# Reading a binder's interface on a DNA ligase

The target is the ATP-dependent DNA ligase from Actinosynnema sp. ALI-1.44, possibly one domain of it. Such enzymes seal breaks in DNA. Nothing here was measured in a laboratory: every structure and every outcome is computed.

Target sequence: MVHSRTVDHPAFVLHDHRKPRPHFDLRLEENGVLRSWAVPRGLPQAGENRLAVPVPDHDLDHLTYEDADKSIADIGWWEEHDRTARRILFTLHGRQGAVRYALIHTDPDWLLRRTKEQP

Starting design, a 65-residue minibinder: MKKVKKINFMKDEEENIVILKIIYDDGEIYLAAYDIDEDKINLEKPELPGISAEELKKLAKAFLQ

Predicted structure:
């Protein structure tokens, strides 16, 4: 089945992945797939900046996927506030509430930071 | 004996930061961000081999000149 329309509340998942070494994967539903970044040290707290390494897209079935080495650390929906080729400003609405982030393209990788201004 | 091989610098105008990509000779990469408004450097890891936060801050400020 091919999805061809915008989703009002696109999903996100943060996977805690233990192989080959412990890291996190942030996945954002967009255009019918899960656009994904590996975030080795996990989502940033206030004042922190994290390496985010783009990885291949996953299909939507991966939103709820778990196994012995991969579990859901957070899940919910996300909303975009601004987008350019080099950055995405967005809010994750997860289990513990809403947090706003910026993903900034640093070629070839990205920087993920929690914005100073929160909603 | 892990050594810094290269540091790449990039200014992000919207966040008003200098992003530092610290590349080691074993291929590991760590990020730091110098916050221009606050005059602070934030490291991805509390301690980076072979280079101090103060050294990185000086380099970021030099990049801006």
């Amino acid at each position: 089945m091919v999805h061809s329309r915008t989703v009002d509340h696109p999903a996100f998942v943060l996977h805690d992945h233990r192989k080959p070494r412990p890291h996190f994967d942030l996945r954002l539903e967009e255009n019918g797939v899960l656009r994904s970044w590996a975030v080795p040290r996990g989502l940033p707290q206030a004042g922190e900046n994290r390496l985010a390494v783009p990885v291949p897209d996953h299909d939507l079935d991966h939103l709820t996927y778990e196994d012995a080495d991969k579990s859901i650390a957070d899940i919910g929906w996300w909303e975009e506030h601004d987008r350019t080729a080099r950055r995405i400003l967005f809010t994750l609405h997860g289990r513990q509430g809403a947090v706003r982030y910026a993903l900034i393209h640093t070629d070839p990788d990205w920087l993920l930071r929690r914005t100073k201004e929160q909603p | 004996m892990k050594k810094v091989k290269k540091i790449n610098f990039m200014k992000d105008e919207e966040e008003n930061i200098v992003i530092l990509k610290i590349i080691y000779d074993d291929g590991e990469i760590y990020l730091a961000a110098y916050d221009i408004d606050e005059d602070k450097i934030n490291l991805e890891k509390p301690e980076l081999p072979g280079i101090s936060a103060e050294e990185l801050k000086k380099l970021a400020k030099a990049f801006l000149q």

How does the starting design sit? Its strands and loops cover a target surface rich in positive charge (Arg41, Arg50, Arg87, Arg113, Lys116), with greasy patches at Leu51, Ile104 and Leu111. Binder Glu14 and Glu15 form salt bridges with Arg87 and Arg113, and binder Asp35 pairs with Lys116. Binder Ile19 and Leu31 cover the greasy patches, while binder Glu44 reaches Arg41 and Leu51.

Each design below is compared with the best design so far.

## The central strands and the loop at 44

If we put serine in place of Ile17, serine in place of Ala33 and glutamine in place of Glu44, do we lose affinity? In the binder, Ile17 packs against target Arg113 and Ala33 against Asn49. Glu44 packs on Arg41 and Leu51, its backbone hydrogen-bonds to Arg41, and its side chain bonds to the backbone of Leu51.

Result: Yes, affinity is predicted to fall, and the starting design stays the best. The model gives no trustworthy placement, so there are no new contacts to read. Losing greasy surface at 17 and charge at 44 may both matter, but the mutations cannot be separated.

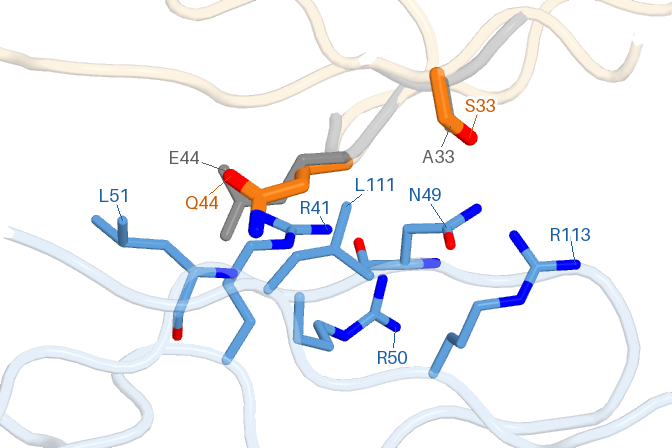
Glutamine in place of Glu44 and serine in place of Ala33, near target Arg41, Asn49, Arg50 and Leu51; old side chains are gray, new ones orange, target residues blue. Each close-up shows one of several predicted models, with close polar atoms joined by dashes; a bond that most other predictions lack is treated as absent in the text.

Do methionine in place of Leu31 and serine in place of Ala33 help or hurt binding to the target? Leu31 packs on target Leu51 and Leu111; Ala33 rests against Asn49.

Result: They help, with a large predicted gain, and this becomes the best design so far. Met31 keeps both leucines and adds Arg50, while Ser33 hydrogen-bonds to Asn49 and Arg113. A longer greasy side chain and a small polar one plausibly suit their neighbors, though the pair was tested together.

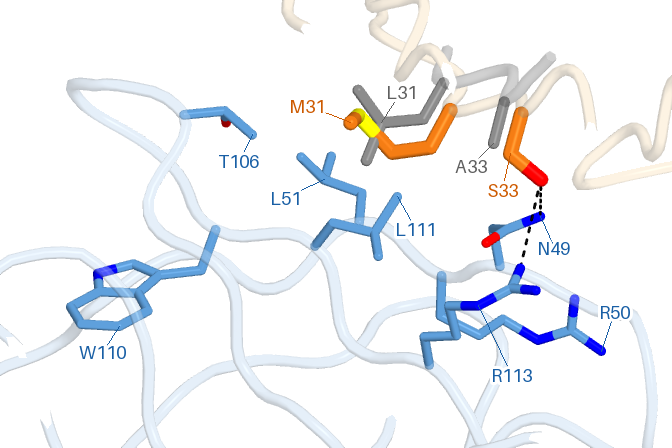
Methionine in place of Leu31 and serine in place of Ala33, near target Asn49, Arg50, Leu51, Leu111 and Arg113.

Hey, histidine in place of Ile19, aspartate in place of Ile29 and asparagine in place of Met31: good idea or bad idea for binding? Ile19 packs on target Ile104, Thr106 and Leu111. Ile29 packs on Leu51, and its backbone bonds to Arg41. Met31 covers Arg50, Leu51 and Leu111.

Result: Bad idea; binding is predicted to drop sharply, and the best design stands. No reliable pose emerges. Three greasy residues become polar or charged at once, which probably strips the cover from the target's greasy patches.

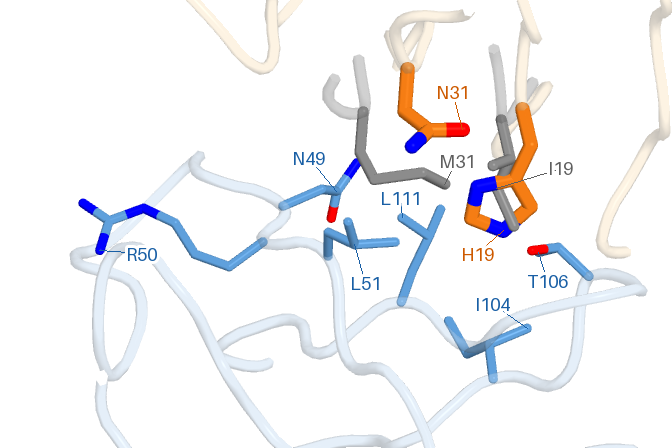
Asparagine in place of Met31 and histidine in place of Ile19, near target Arg50, Leu51, Ile104, Thr106 and Leu111.

True or false: the variant with methionine in place of Glu14 and glutamine in place of Met31 would outperform the best design so far. Glu14 pairs with target Arg87 but lies close to Asp82, a like charge. Met31 packs on Arg50, Leu51 and Leu111.

Result: False; it is predicted to underperform, and it is set aside. Met14 still packs on Arg87 but has no charge to offer it. Gln31 bonds to Thr106 and touches Leu111, yet leaves Arg50 and Leu51. Either loss could contribute.

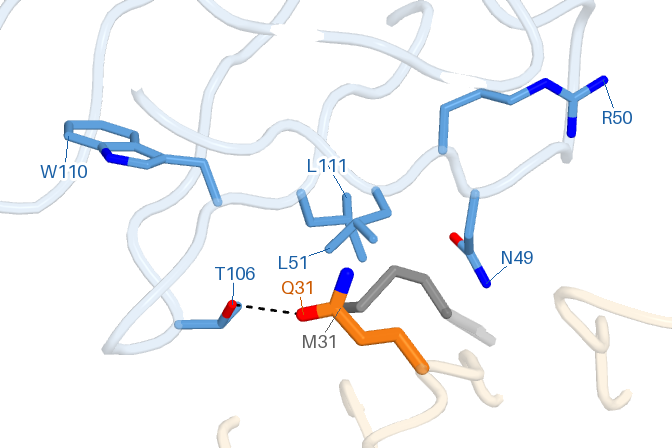
Glutamine in place of Met31, near target Arg50, Leu51, Thr106 and Leu111.

If we make arginine in place of Ile17 and valine in place of Met31, does affinity suffer? Ile17 packs on target Arg113, and Met31 on Arg50, Leu51 and Leu111.

Result: Yes, the predicted loss is large, and the best design is unchanged. The new pose is unreliable. An arginine facing Arg113 would likely repel it, and valine is shorter than methionine; which matters more is unknown.

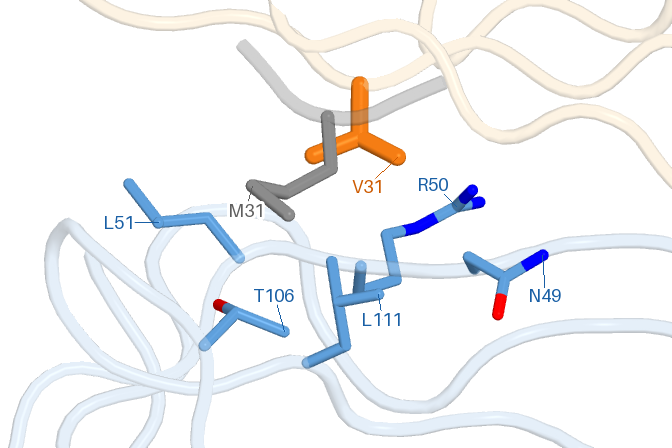
Valine in place of Met31, near target Arg50, Leu51, Thr106 and Leu111.

## The first strand and the edge from 42 to 46

Does lysine in place of Asp12 help or hurt the binder's hold on the target? Asp12 forms a salt bridge with target Arg87 and packs on Ile104.

Result: It hurts, and the predicted damage is large, so Asp12 stays. No dependable pose remains. This mutation stands alone, and the likely reason is simple: a positive charge replaces a negative one beside arginines.

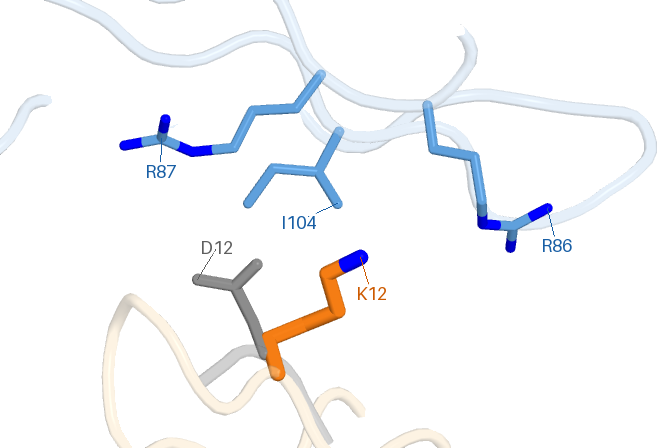
Lysine in place of Asp12, near target Arg86, Arg87 and Ile104.

Aspartate in place of Glu44, glutamine in place of Lys45 and glutamate in place of Pro46: good idea or bad idea for binding? Glu44 forms a salt bridge with target Arg41, packs on Arg41 and Arg50, bonds through its backbone to Arg50, and bonds through its side chain to the backbone of Leu51. Lys45 and Pro46 make no lasting contact.

Result: Good idea; affinity is predicted to rise by a large margin, and this is the new best design. Asp44 now pairs with Arg50, bonds to the backbone of Asn49 and packs on Glu48 and Asn49. Residues 45 and 46 still touch nothing steadily, but the loop is more negative overall, which may suit nearby arginines. No single mutation can claim the gain.

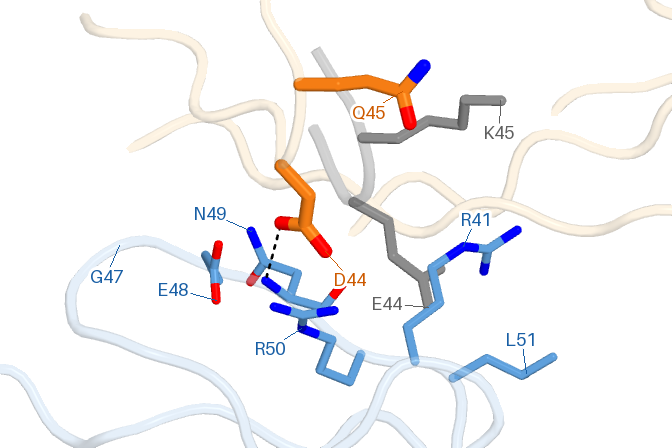
Aspartate in place of Glu44 and glutamine in place of Lys45, near target Arg41, Glu48, Asn49, Arg50 and Leu51.

True or false: the variant with tyrosine in place of Asn42 would outperform the best design so far. Asn42 only grazes target Gly47 and Asn49.

Result: True; it is predicted to bind better, and it is carried forward. Tyr42 packs on Gly47, probably because its large aromatic ring offers more surface. Elsewhere, binder Glu14 gains a hydrogen bond to Thr84, while Ile17 and Ile19 lose some packing.

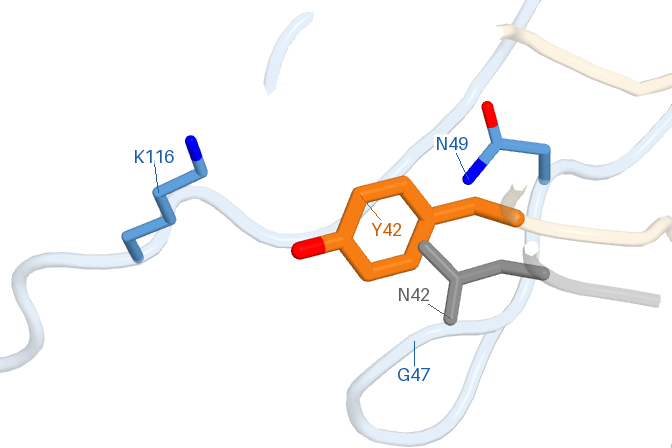
Tyrosine in place of Asn42, near target Gly47, Asn49 and Lys116.

If we make aspartate in place of Glu14 and glutamine in place of Asp44, do we lose affinity? Glu14 bonds to and packs on target Thr84. Asp44 forms salt bridges with Arg41 and Arg50, packs on both and on Asn49, bonds through its backbone to Arg50, and bonds through its side chain to the backbone of Leu51.

Result: Yes, the predicted loss is large, and the best design holds. Asp14 packs on Arg87 instead of Thr84, and Gln44 keeps only packing on Arg41. Neutral glutamine cannot form salt bridges, a likely part of the cost, though position 14 changed too.

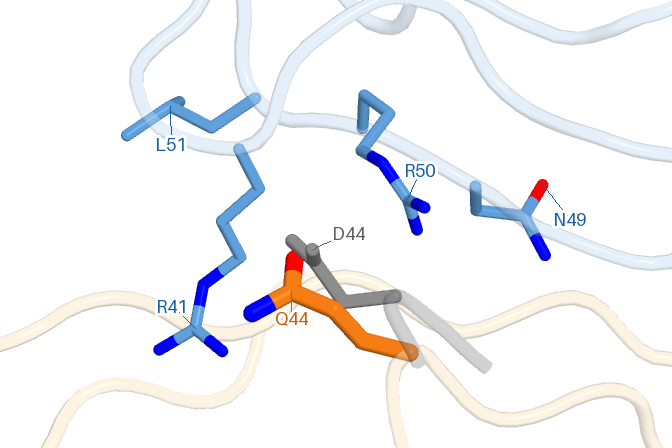
Glutamine in place of Asp44, near target Arg41, Asn49, Arg50 and Leu51.

## The acidic loop and its neighbors

Does aspartate in place of Glu15 help or hurt binding to the target? Glu15 forms a salt bridge with target Arg87 and packs on Arg87 and Ile104.

Result: Neither; predicted binding is about the same, and Glu15 is kept. Asp15 holds the Arg87 salt bridge and packing but leaves Ile104. Preserving the negative charge probably explains the tie.

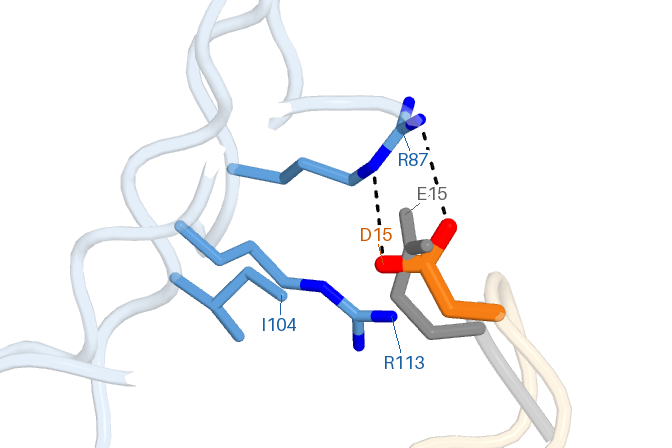
Aspartate in place of Glu15, near target Arg87, Ile104 and Arg113.

Isoleucine in place of Asn8 and glutamate in place of Asp44: good idea or bad idea? Asn8 has no steady contact. Asp44 pairs with target Arg41 and Arg50, packs on both and on Asn49, and bonds to the backbone of Leu51.

Result: Bad idea; binding is predicted to weaken, and the best design remains. Ile8 touches nothing steadily. Glu44 keeps the Arg41 salt bridge and adds packing on Leu51, but loses the Arg50 salt bridge. That loss may matter, though Ile8 could share the blame.

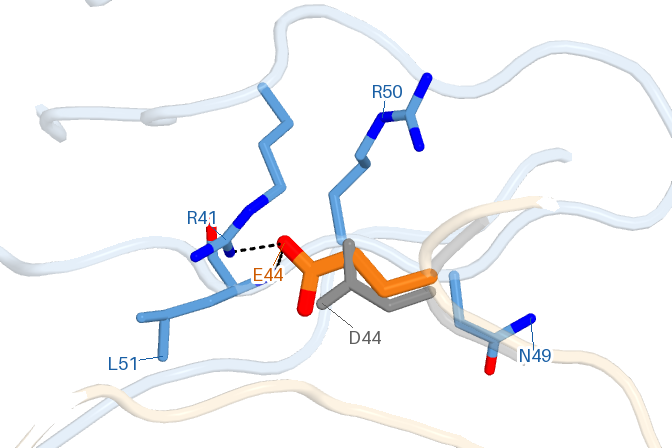
Glutamate in place of Asp44, near target Arg41, Asn49, Arg50 and Leu51.

True or false: the variant with proline in place of Ser33 would outperform the best design so far. Ser33 hydrogen-bonds to target Asn49.

Result: False; it is predicted to be far weaker, and Ser33 stays. Pro33 packs on Asn49 without the bond, and binder Glu14 loses Thr84. Proline's rigid ring likely sits badly in a strand.

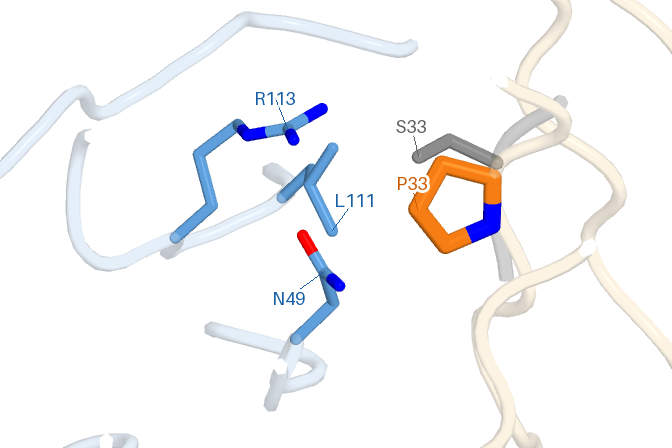
Proline in place of Ser33, near target Asn49, Leu111 and Arg113.

If we make glutamine in place of Glu14 and asparagine in place of Met31, is affinity lost? Glu14 bonds to and packs on target Thr84; Met31 covers Arg50, Leu51 and Leu111.

Result: Yes, heavily, by prediction, and neither mutation is kept. Gln14 switches to Arg87, with a hydrogen bond and packing. Asn31 reaches only Leu111, plausibly because it is shorter and more polar. The two effects remain tangled.

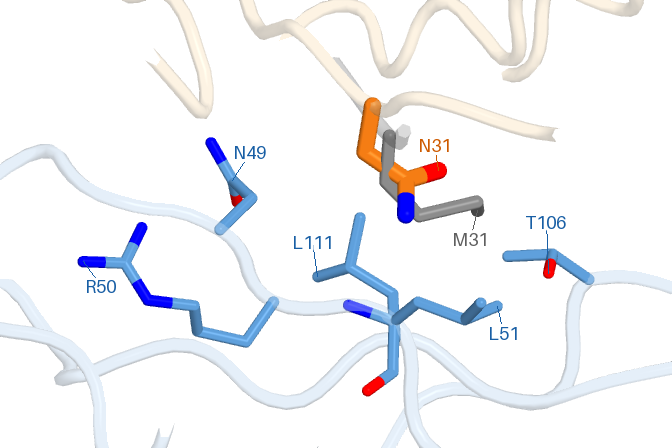
Asparagine in place of Met31, near target Asn49, Arg50, Leu51, Thr106 and Leu111.

## Strand three and its surroundings

Does glycine in place of Ser33 help or hurt binding? Ser33 hydrogen-bonds to target Asn49.

Result: Neither; predicted binding is about level, and Ser33 is retained. Gly33 merely grazes Asn49. Binder Asp44 loses its Arg50 salt bridge, but Ile17, Ile19 and Tyr42 gain packing, which may balance the account. The serine's bond seems dispensable.

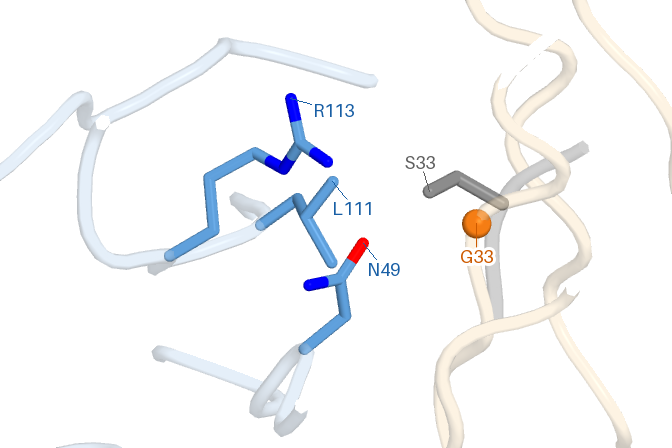
Glycine in place of Ser33, near target Asn49, Leu111 and Arg113.

Aspartate in place of Tyr30: good idea or bad idea for binding? Tyr30 packs on target Arg41.

Result: Bad idea; a large drop is predicted, and Tyr30 stays. Asp30 does form a salt bridge with Arg41, but that apparently fails to repay the lost aromatic surface. Binder Glu14 also loses Thr84.

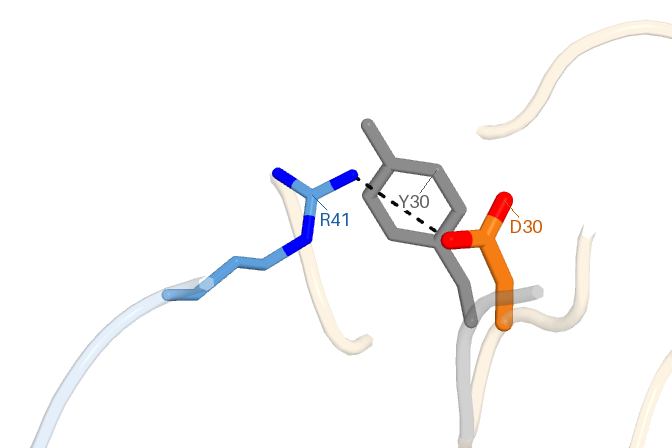
Aspartate in place of Tyr30, near target Arg41.

True or false: the variant with aspartate in place of Ile17 and leucine in place of Lys21 would outperform the best design so far. Ile17 lightly touches target Ile104, Leu111 and Arg113; Lys21 forms a salt bridge with Asp109.

Result: False; it is predicted to do far worse, and it is dropped. The pose is not dependable. Leucine cannot pair with Asp109, and a charge at 17 would sit near greasy residues; either may be at fault.

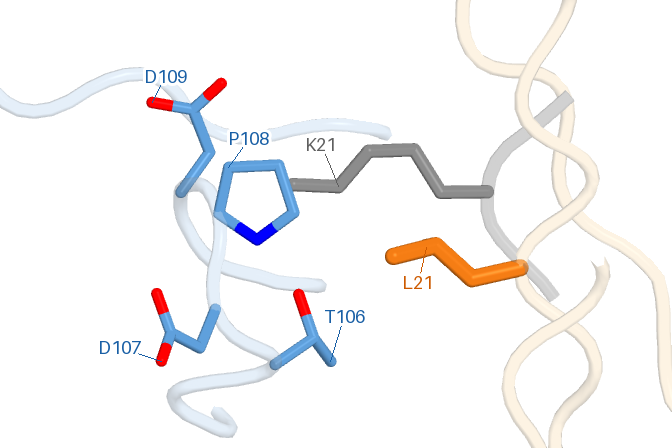
Leucine in place of Lys21, near target Thr106, Asp107, Pro108 and Asp109.

If we make histidine in place of Asp35, do we lose affinity? Asp35 forms a salt bridge with target Lys116.

Result: Yes, the predicted fall is large, and Asp35 stays. His35 hydrogen-bonds to Arg113 instead. Giving up a negative charge next to Lys116 is the likely cost.

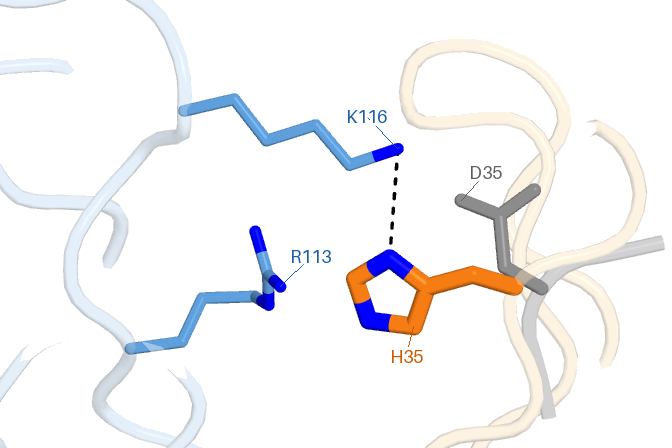
Histidine in place of Asp35, near target Arg113 and Lys116.

Do glutamate in place of Asp44 and lysine in place of Ala62 help or hurt? Asp44 pairs with target Arg41 and Arg50 and bonds to the backbone of Leu51; Ala62, on the helix, has no steady contact.

Result: They hurt, by prediction, and the best design is unchanged. Glu44 again keeps Arg41 but not the Arg50 salt bridge, and Lys62 touches nothing steadily. The lost salt bridge is a plausible cause, not an isolated one.

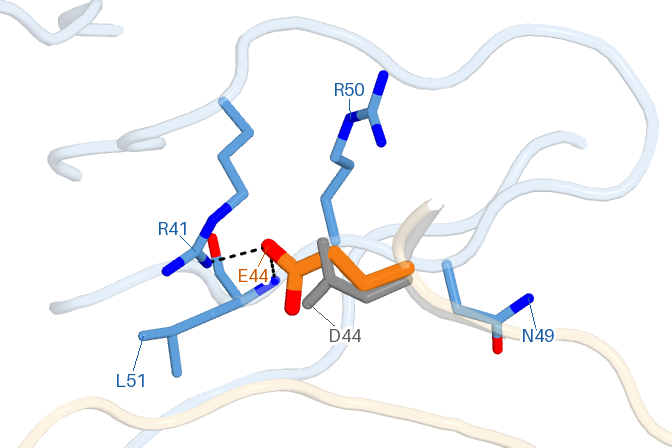
Glutamate in place of Asp44, near target Arg41, Asn49, Arg50 and Leu51.

## What this target wants from a binder

Which design comes out on top? It is the one with Met31, Ser33, Tyr42, Asp44, Gln45 and Glu46, predicted to bind far better than the starting design.

Best design overall: MKKVKKINFMKDEEENIVILKIIYDDGEIYMASYDIDEDKIYLDQEELPGISAEELKKLAKAFLQ

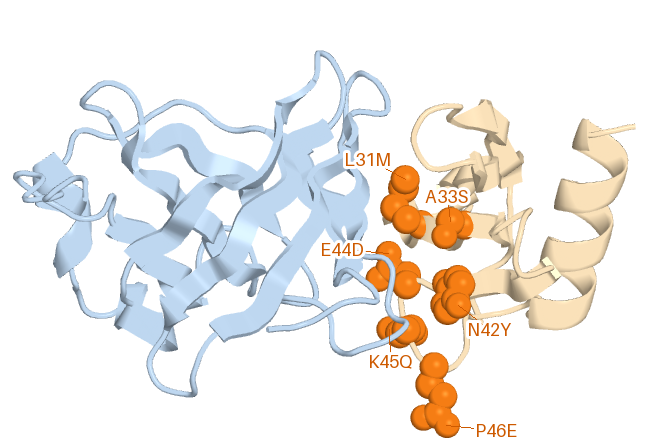
The whole complex, target pale blue and binder pale orange, with side chains that differ from the start shown as orange spheres.

What do the predictions favor? Above all, negative charge facing the target's arginines and Lys116. Asp12 and Asp35 have the clearest support, since each was replaced alone at a large predicted cost. Position 15 accepts glutamate or aspartate. At 44, aspartate looks better than glutamate or glutamine, and at 14 glutamate looks best, but those replacements always came with other mutations.

Greasy and aromatic surface comes next. Tyr30 on Arg41 and Tyr42 on Gly47 are each supported by a mutation made alone. Met31 suits Arg50, Leu51 and Leu111; asparagine, glutamine and valine there appeared only in weaker combinations. Keeping Ile19 greasy and Lys21 positive, opposite Asp109, is sensible but less firmly shown, as is keeping Ile17. Position 33 wants something small: serine and glycine tie, while proline fails.

What should a designer avoid? The predictions disfavor positive charge at 12, a proline at 33, and trading Tyr30's ring for a charge. They also caution against polar side chains over the target's greasy patches.